Q: The target is bacterial single-stranded DNA-binding protein: MVRFNRVIIAGNLVRDPEVRFLPSGTSVTNFTVAVNHTFRQNDDVREEVSYFDVVVFGRQGENCAEYLSKGRAVLVEGRLRQRRWETNDGQRRSKVEIVAQNVQFLGSPRSEGREEEPVVEPIVDETEEDIPF

The starting minibinder is: SDSDEELRRRFAEFFDELMMLYLNDDEDEIEGVITRFLGRVRLSDSRNAIFDEFVAQFEEHFENGDIDELIDLFRRWYRKMFAAR

Folding the sequences together gives this model.
């Protein structure tokens, strides 16, 4: 049986990290990374944004919570984890998140981008389309 | 010895181990982690009943719960365990 699950992404935080603590004091930190990609369609340059939820366990997560904030750039290496469940009305749902093995803080303050970049820089208002998940 | 201080430390370590199993999808290791924990502690009858309830809830959440639900489970169970004397 084949077993391989690795993912590497780089992008910008949509909002400040959220940290929670186990009874031991060990942290579990969550944040969402916006990743832009560009493609051509009908001679136009198009941009799309994907949003990836990241969880970071332990000391590395504490560092993320301390040093990262909305708009900051990161590289995340880890693996994908899928959770599946049913809602109360019987609908099947699933969610994919990245369990981080390594998080690198990227020092580049500025990406060349369009004003619609989903990177919610500290000075750029979040739109309601940045929801929720 | 199973003073409350030592028991609290062992539960804290146990929860960290369970969270790592969850994050790594290591379902096969759950029974082993539980067995080792129970080999290192002595629980009163009331605490054993609480522990059994927790294990059932943890296993249910292992496949279907999210991280927030699991952390909330650990916190509620930790409080319940040490509120019962």
């Amino acid at each position: 049986m084949v077993r391989f699950n690795r993912v590497i992404i780089a992008g910008n935080l949509v909002r400040d990290p959220e940290v929670r603590f186990l009874p031991s004091g060990t942290s579990v930190t969550n944040f969402t990374v916006a990743v832009n990609h560009t493609f051509r369609q009908n001679d136009d340059v198009r941009e799309e944004v994907s949003y990836f939820d990241v969880v970071v366990f332990g000391r590395q997560g504490e560092n993320c919570a301390e040093y990262l904030s909305k708009g900051r750039a990161v590289l995340v290496e880890g693996r994908l984890r899928q959770r599946r469940w049913e809602t109360n009305d019987g609908q099947r749902r699933s969610k994919v998140e990245i369990v981080a093995q390594n998080v690198q803080f990227l020092g580049s303050p500025r990406s060349e981008g369009r004003e619609e970049e989903p990177v919610v820089e500290p000075i750029v208002d979040e739109t309601e389309e940045d929801i929720p998940f | 010895s199973d003073s409350d201080e030592e028991l609290r430390r062992r539960f804290a370590e146990f929860f960290d181990e369970l969270m790592m199993l969850y994050l790594n999808d290591d379902e096969d290791e759950i029974e082993g982690v539980i067995t080792r924990f129970l080999g290192r502690v002595r629980l009163s009858d009331s605490r054993n009943a609480i522990f059994d309830e927790f294990v059932a809830q943890f296993e249910e959440h292992f496949e279907n719960g999210d991280i927030d639900e699991l952390i909330d489970l650990f916190r509620r169970w930790y409080r319940k365990m040490f509120a019962a004397r």

A: Every structure and binding outcome here comes from computation, not from experiment.

Q: Binder Asp16 hydrogen-bonds to target Ser24 and Thr26, while binder Leu23 packs on target Val55 and Phe57. Does D16N/L23I damage the interface?

A: Yes, predicted binding suffers badly, and no reliable pose emerges. Losing the charge may weaken the hydrogen bonds, or isoleucine's branching near the backbone may fit poorly. The starting design remains the reference.

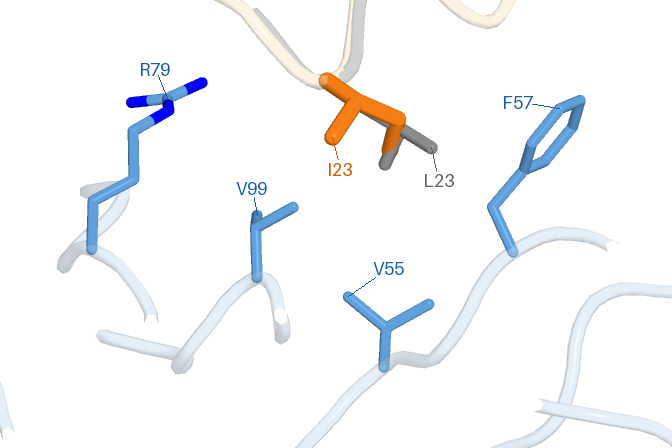
L23I overlaid on the reference pose near target Val55, Phe57 and Arg79, with old side chains gray, new ones orange and target residues blue. Dashes in these pictures mark polar contacts in a single prediction; some don't hold up in repeat predictions, and the text doesn't count them.

Q: Binder Tyr22 packs against target Arg81 and hydrogen-bonds to it. What happens with Y22F?

A: Predicted binding is roughly unchanged, so the swap is dropped. Phenylalanine keeps the packing and backbone hydrogen bond, suggesting the hydroxyl is dispensable.

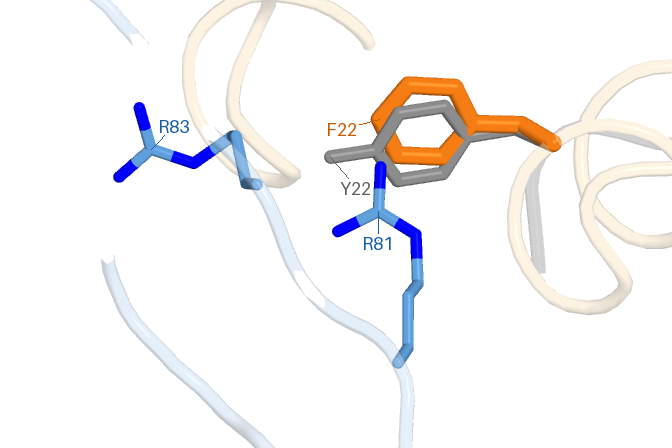
Y22F beside target Arg81 and Arg83.

Q: Binder Asn64 makes a backbone hydrogen bond with target Arg83, and binder Asp66 a salt bridge. Does N64Y/D66Q improve complementarity?

A: No, modelled binding stays level, and the reference stands. Tyrosine only grazes the target and the salt bridge disappears. Glutamine packs on target Trp85, and binder Phe62 gains a backbone hydrogen bond to target Arg83, perhaps compensating.

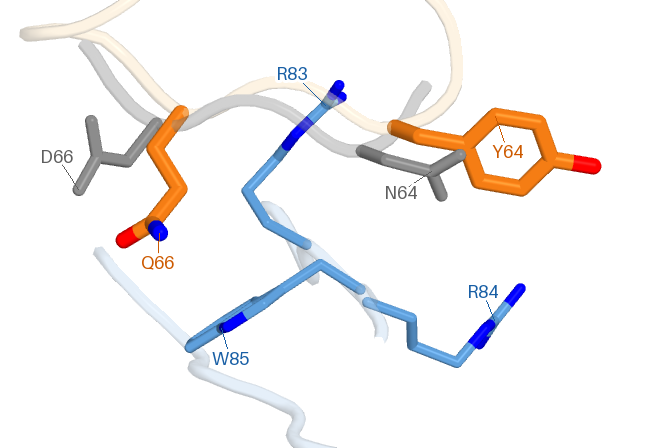
N64Y/D66Q beside target Arg83, Arg84 and Trp85.

Q: Binder Asp25, in a loop, forms salt bridges with target Arg79 and Arg81. Is D25W harmful?

A: Yes, expected binding falls sharply, with no dependable pose. A bulky, neutral ring probably cannot replace a carboxylate that pairs with these positive side chains.

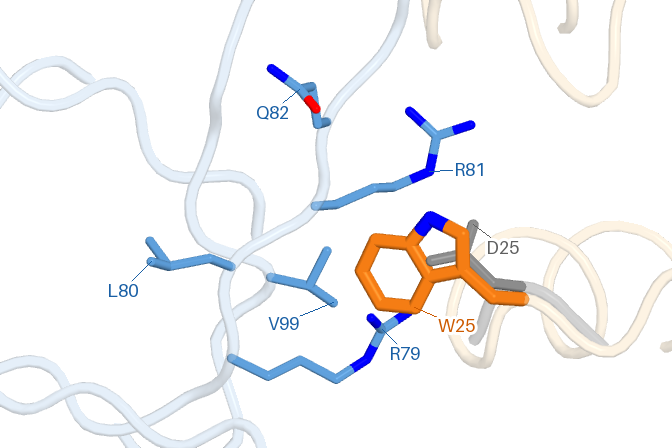
D25W overlaid on the reference pose near target Arg79 and Arg81.

Q: Binder Ala12 rests on target Ser24, and binder Ile71 on target Arg20, Leu22 and Val28. What follows from A12L/I71R?

A: Predicted binding gets much weaker, and the placement is uncertain. Arginine would bring positive charge to a greasy patch beside target Arg20, though the larger leucine could also crowd the target's loop.

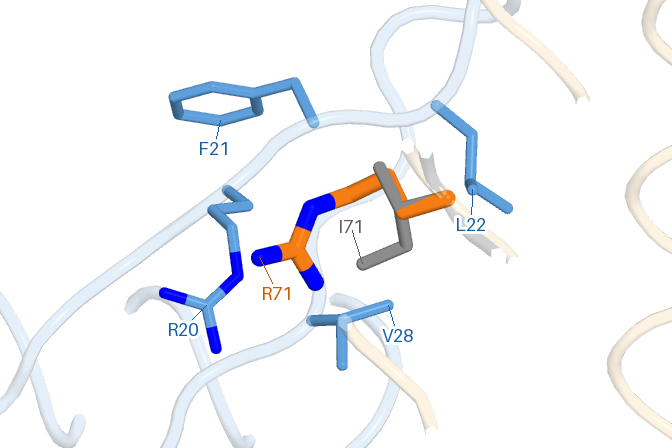
I71R overlaid on the reference pose near target Arg20, Leu22 and Val28.

Q: Binder Asp68 pairs with target Arg20, and binder Arg75 hydrogen-bonds to the backbone of target Phe21. Does D68Q/R75I give a better fit?

A: No, computed binding worsens greatly, leaving no trustworthy pose. Glutamine cannot form the salt bridge, and isoleucine's side chain cannot hydrogen-bond. Either loss could be responsible.

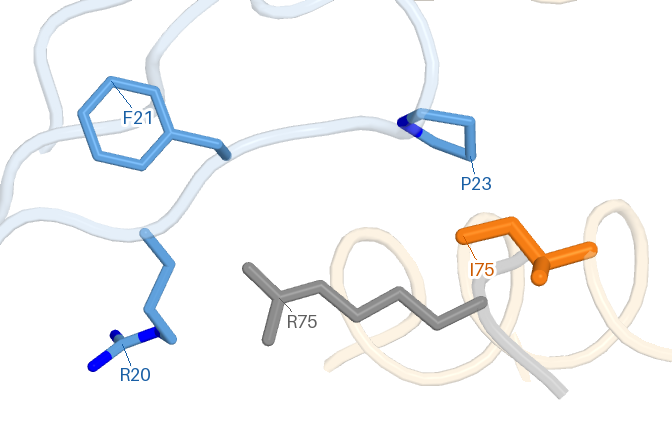
R75I overlaid on the reference pose near target Arg20, Phe21 and Pro23.

Q: Binder Ile71 covers the patch around target Leu22, and binder Tyr78 lies against target Pro23. Does I71T/Y78L hurt?

A: Yes, the prediction is far worse, without a settled pose. Threonine adds polarity to a hydrophobic contact, while leucine removes an aromatic face of the kind proline favors. Both may contribute.

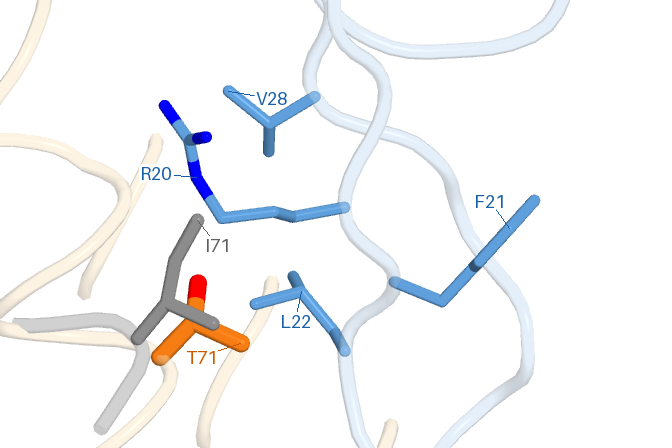
I71T overlaid on the reference pose near target Arg20, Leu22 and Val28.

Q: Binder Leu23 sits on target Val55 and Phe57, while binder Asn24 just brushes target Arg79. What does L23Q/N24I do?

A: Modelled binding weakens severely, and no convincing pose appears. I suspect polar glutamine on that nonpolar surface, but the isoleucine may share the blame.

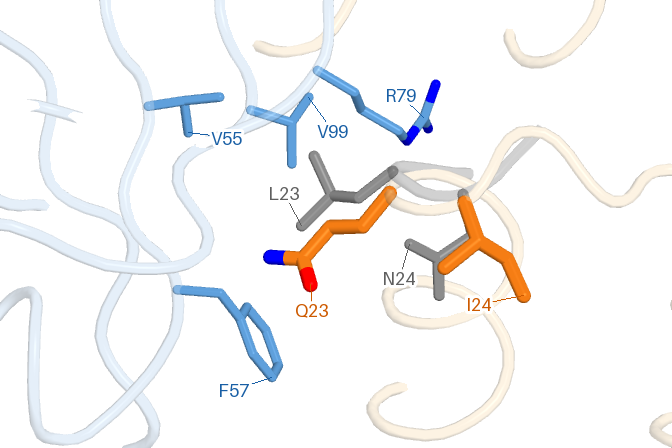
L23Q/N24I overlaid on the reference pose near target Val55, Phe57 and Arg79.

Q: Binder Phe15 packs on target Pro23, binder Asn24 is peripheral, and binder Ile71 meets target Leu22 and Val28. Does F15L/N24L/I71D improve the match?

A: No, expected binding is far poorer, with no credible pose. Burying aspartate against hydrocarbon side chains is a plausible cause, although the leucine swaps cannot be cleared.

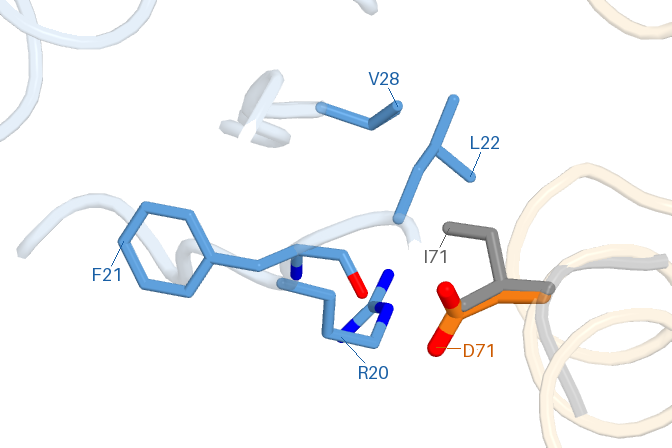
I71D overlaid on the reference pose near target Arg20, Leu22 and Val28.

Q: Binder Asn64 and Arg75 hydrogen-bond with target Arg83 and Phe21, respectively. Is N64A/R75Y damaging?

A: Yes, predicted binding drops steeply, and the pose is unreliable. Position 64 tolerated change earlier, so suspicion leans toward the rigid tyrosine, which may be unable to reach the target's backbone.

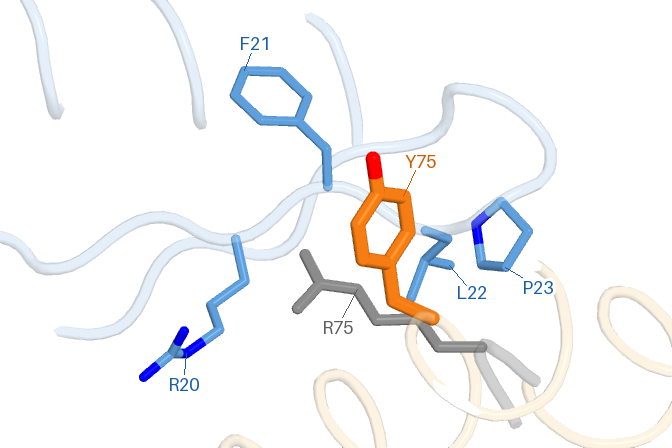
R75Y beside target Arg20, Phe21, Leu22 and Pro23.

Q: With binder Ile71 on the hydrophobic patch and binder Arg75 bonded to target Phe21, what happens with I71V/R75K?

A: Little changes in the prediction, so the reference stays. Valine keeps target Arg20 and Leu22 but loses Val28, and lysine only skims target Phe21 and Pro23. Preserving each side chain's character probably limits the cost, even without the hydrogen bond.

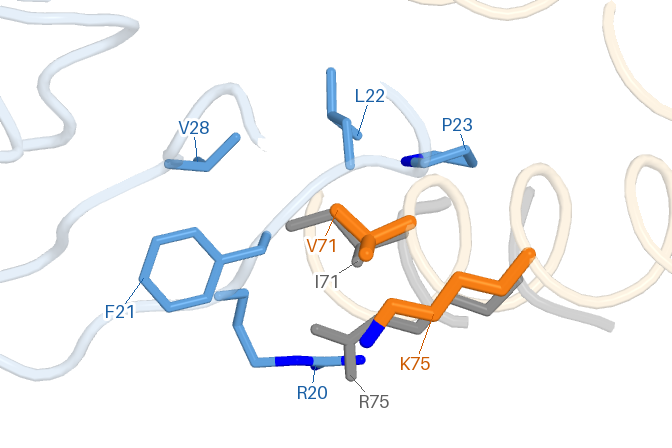
I71V/R75K beside target Arg20, Phe21, Leu22, Pro23 and Val28.

Q: Binder Phe74 packs against target Leu22 and Pro23. Does F74L improve complementarity?

A: No, computed binding is much worse, and no firm pose is found. Leucine is also hydrophobic, so its shorter, forked shape is the likelier problem.

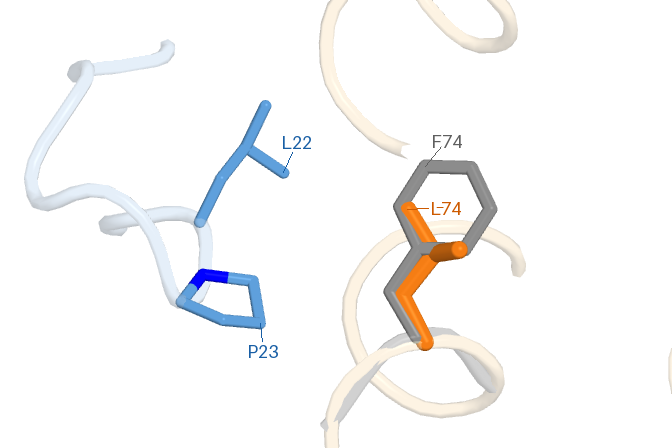
F74L overlaid on the reference pose near target Leu22 and Pro23.

Q: Binder Arg75 donates a hydrogen bond to the backbone of target Phe21. Does R75Q harm the interface?

A: No, predicted binding benefits, and this variant becomes the reference. Glutamine keeps that bond and adds one to target Arg20. Its neutral amide both donates and accepts hydrogen bonds, which probably suits this spot beside a positive charge.

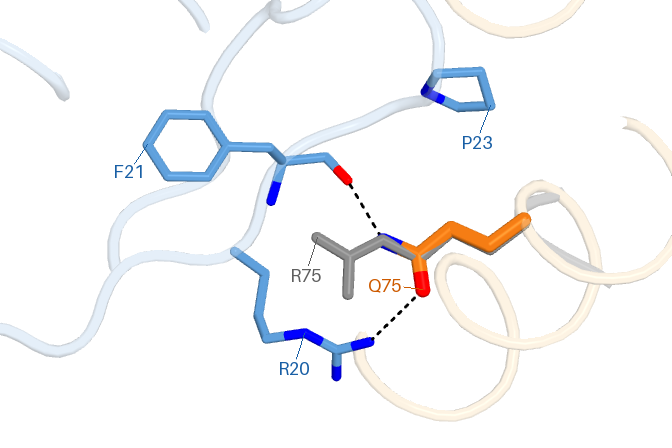
R75Q beside target Arg20, Phe21 and Pro23.

Q: Binder Phe74 still lies against target Leu22 and Pro23. What happens if we add F74M?

A: Modelled binding improves, and the reference takes the swap. Methionine packs on target Pro23 but gives up Leu22. Elsewhere, binder Leu23 reaches target Val99, and binder Asp25 and Asp66 are salt-bridged to target Arg79 and Arg83, while binder Met19 leaves target Val28. A flexible, unbranched chain may let the helices settle in a way leucine does not.

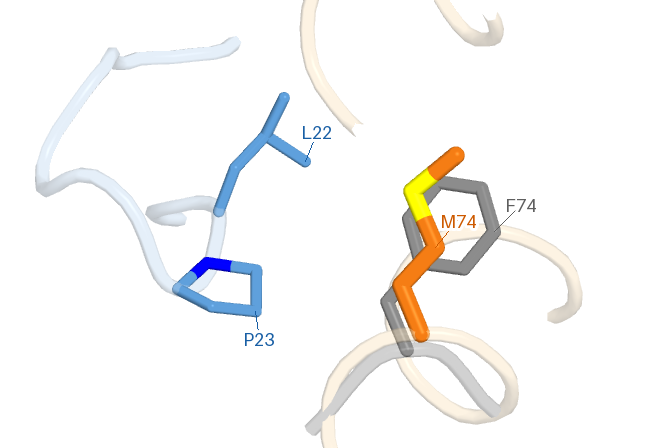
F74M beside target Leu22 and Pro23.

Q: Binder Phe15 touches target Pro23, and binder Met20 touches target Phe57. Does F15M/M20L make a better fit?

A: Yes, expected binding improves, and both swaps join the reference. Each new residue keeps its predecessor's partner. Binder Ala12 now also meets target Pro23, while binder Asp66 loses its salt bridge. Packing may be snugger, but the contacts don't reveal which swap helps.

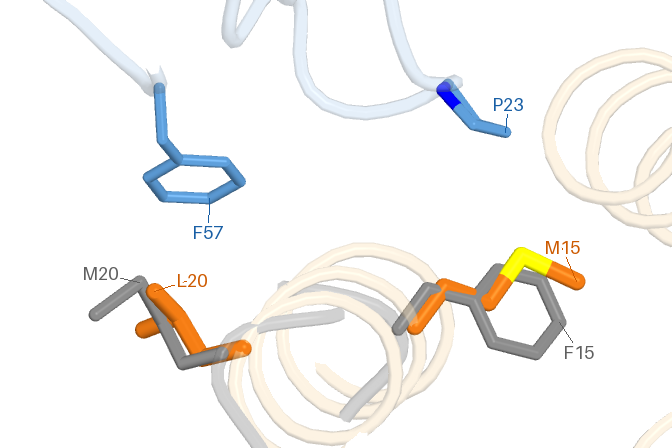
F15M/M20L beside target Pro23 and Phe57.

Q: Binder Met19 packs on target Leu22 and Phe57, binder Asp66 leans on target Arg83, and binder Arg85 has no lasting contact. Does M19F/D66S/R85Q damage the interface?

A: No, predicted binding gains, making this the reference. Phenylalanine keeps both partners and adds target Val28, serine hardly meets target Arg83, and glutamine makes no stable contact. The ring plausibly fills the hydrophobic patch better, though no variant tests it alone.

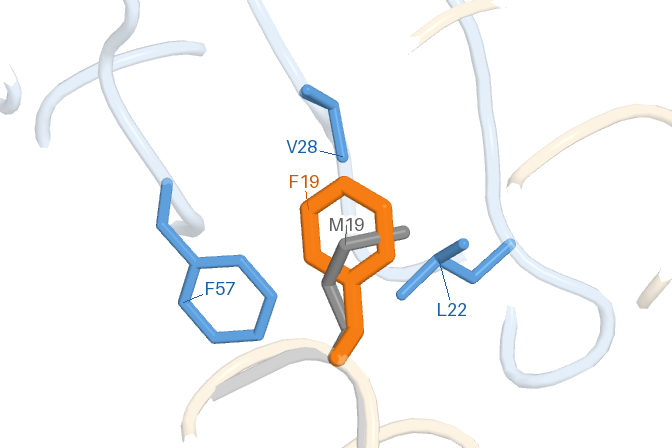
M19F beside target Leu22, Val28 and Phe57.

Q: Which design is best overall?

A: That latest variant, carrying F15M/M19F/M20L/D66S/F74M/R75Q/R85Q. It has a confidently modelled interface and is predicted to bind far better than the start.

Its sequence is: SDSDEELRRRFAEFMDELFLLYLNDDEDEIEGVITRFLGRVRLSDSRNAIFDEFVAQFEEHFENGSIDELIDLMQRWYRKMFAAQ

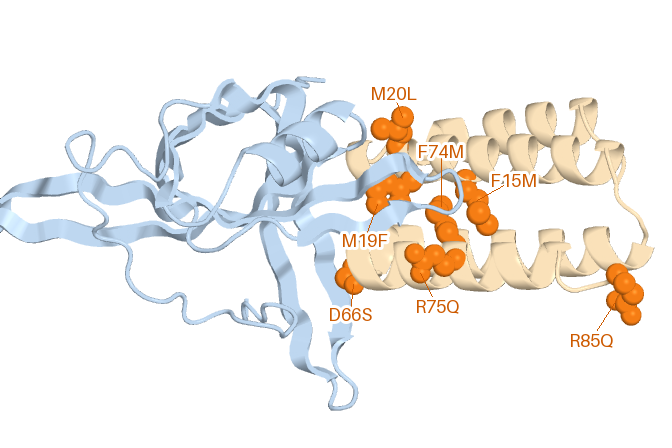
The final complex, with the target pale blue, the binder pale orange and side chains that differ from the start as orange spheres.

Q: What does this target want from a binder?

A: The predictions favor hydrophobic cover for the target's strand residues Leu22, Val28, Val55 and Phe57, supplied by binder Phe19, Leu20, Leu23, Ile67 and Ile71. Binder Ala12, Met15, Met74 and Tyr78 surround Pro23 in the target's loop, and shape seems to matter there, since methionine beats phenylalanine at 74 while leucine falls far short.

Around that core, they favor acidic and polar partners. Binder Asp25 pairs with target Arg79 and Arg81, binder Asp68 and Asp72 with target Arg20, and binder Asp16 with target Ser24 and Thr26. Binder Gln75 links target Arg20 and the Phe21 backbone. Binder positions 64 and 66, and the hydroxyl of binder Tyr22, look more forgiving.

The models argue against tryptophan at binder position 25 and leucine at 74. Less certainly, because those swaps came with others, they disfavor polar or charged residues at 23 and 71, isoleucine or tyrosine at 75, and removing the charge at 16 or 68.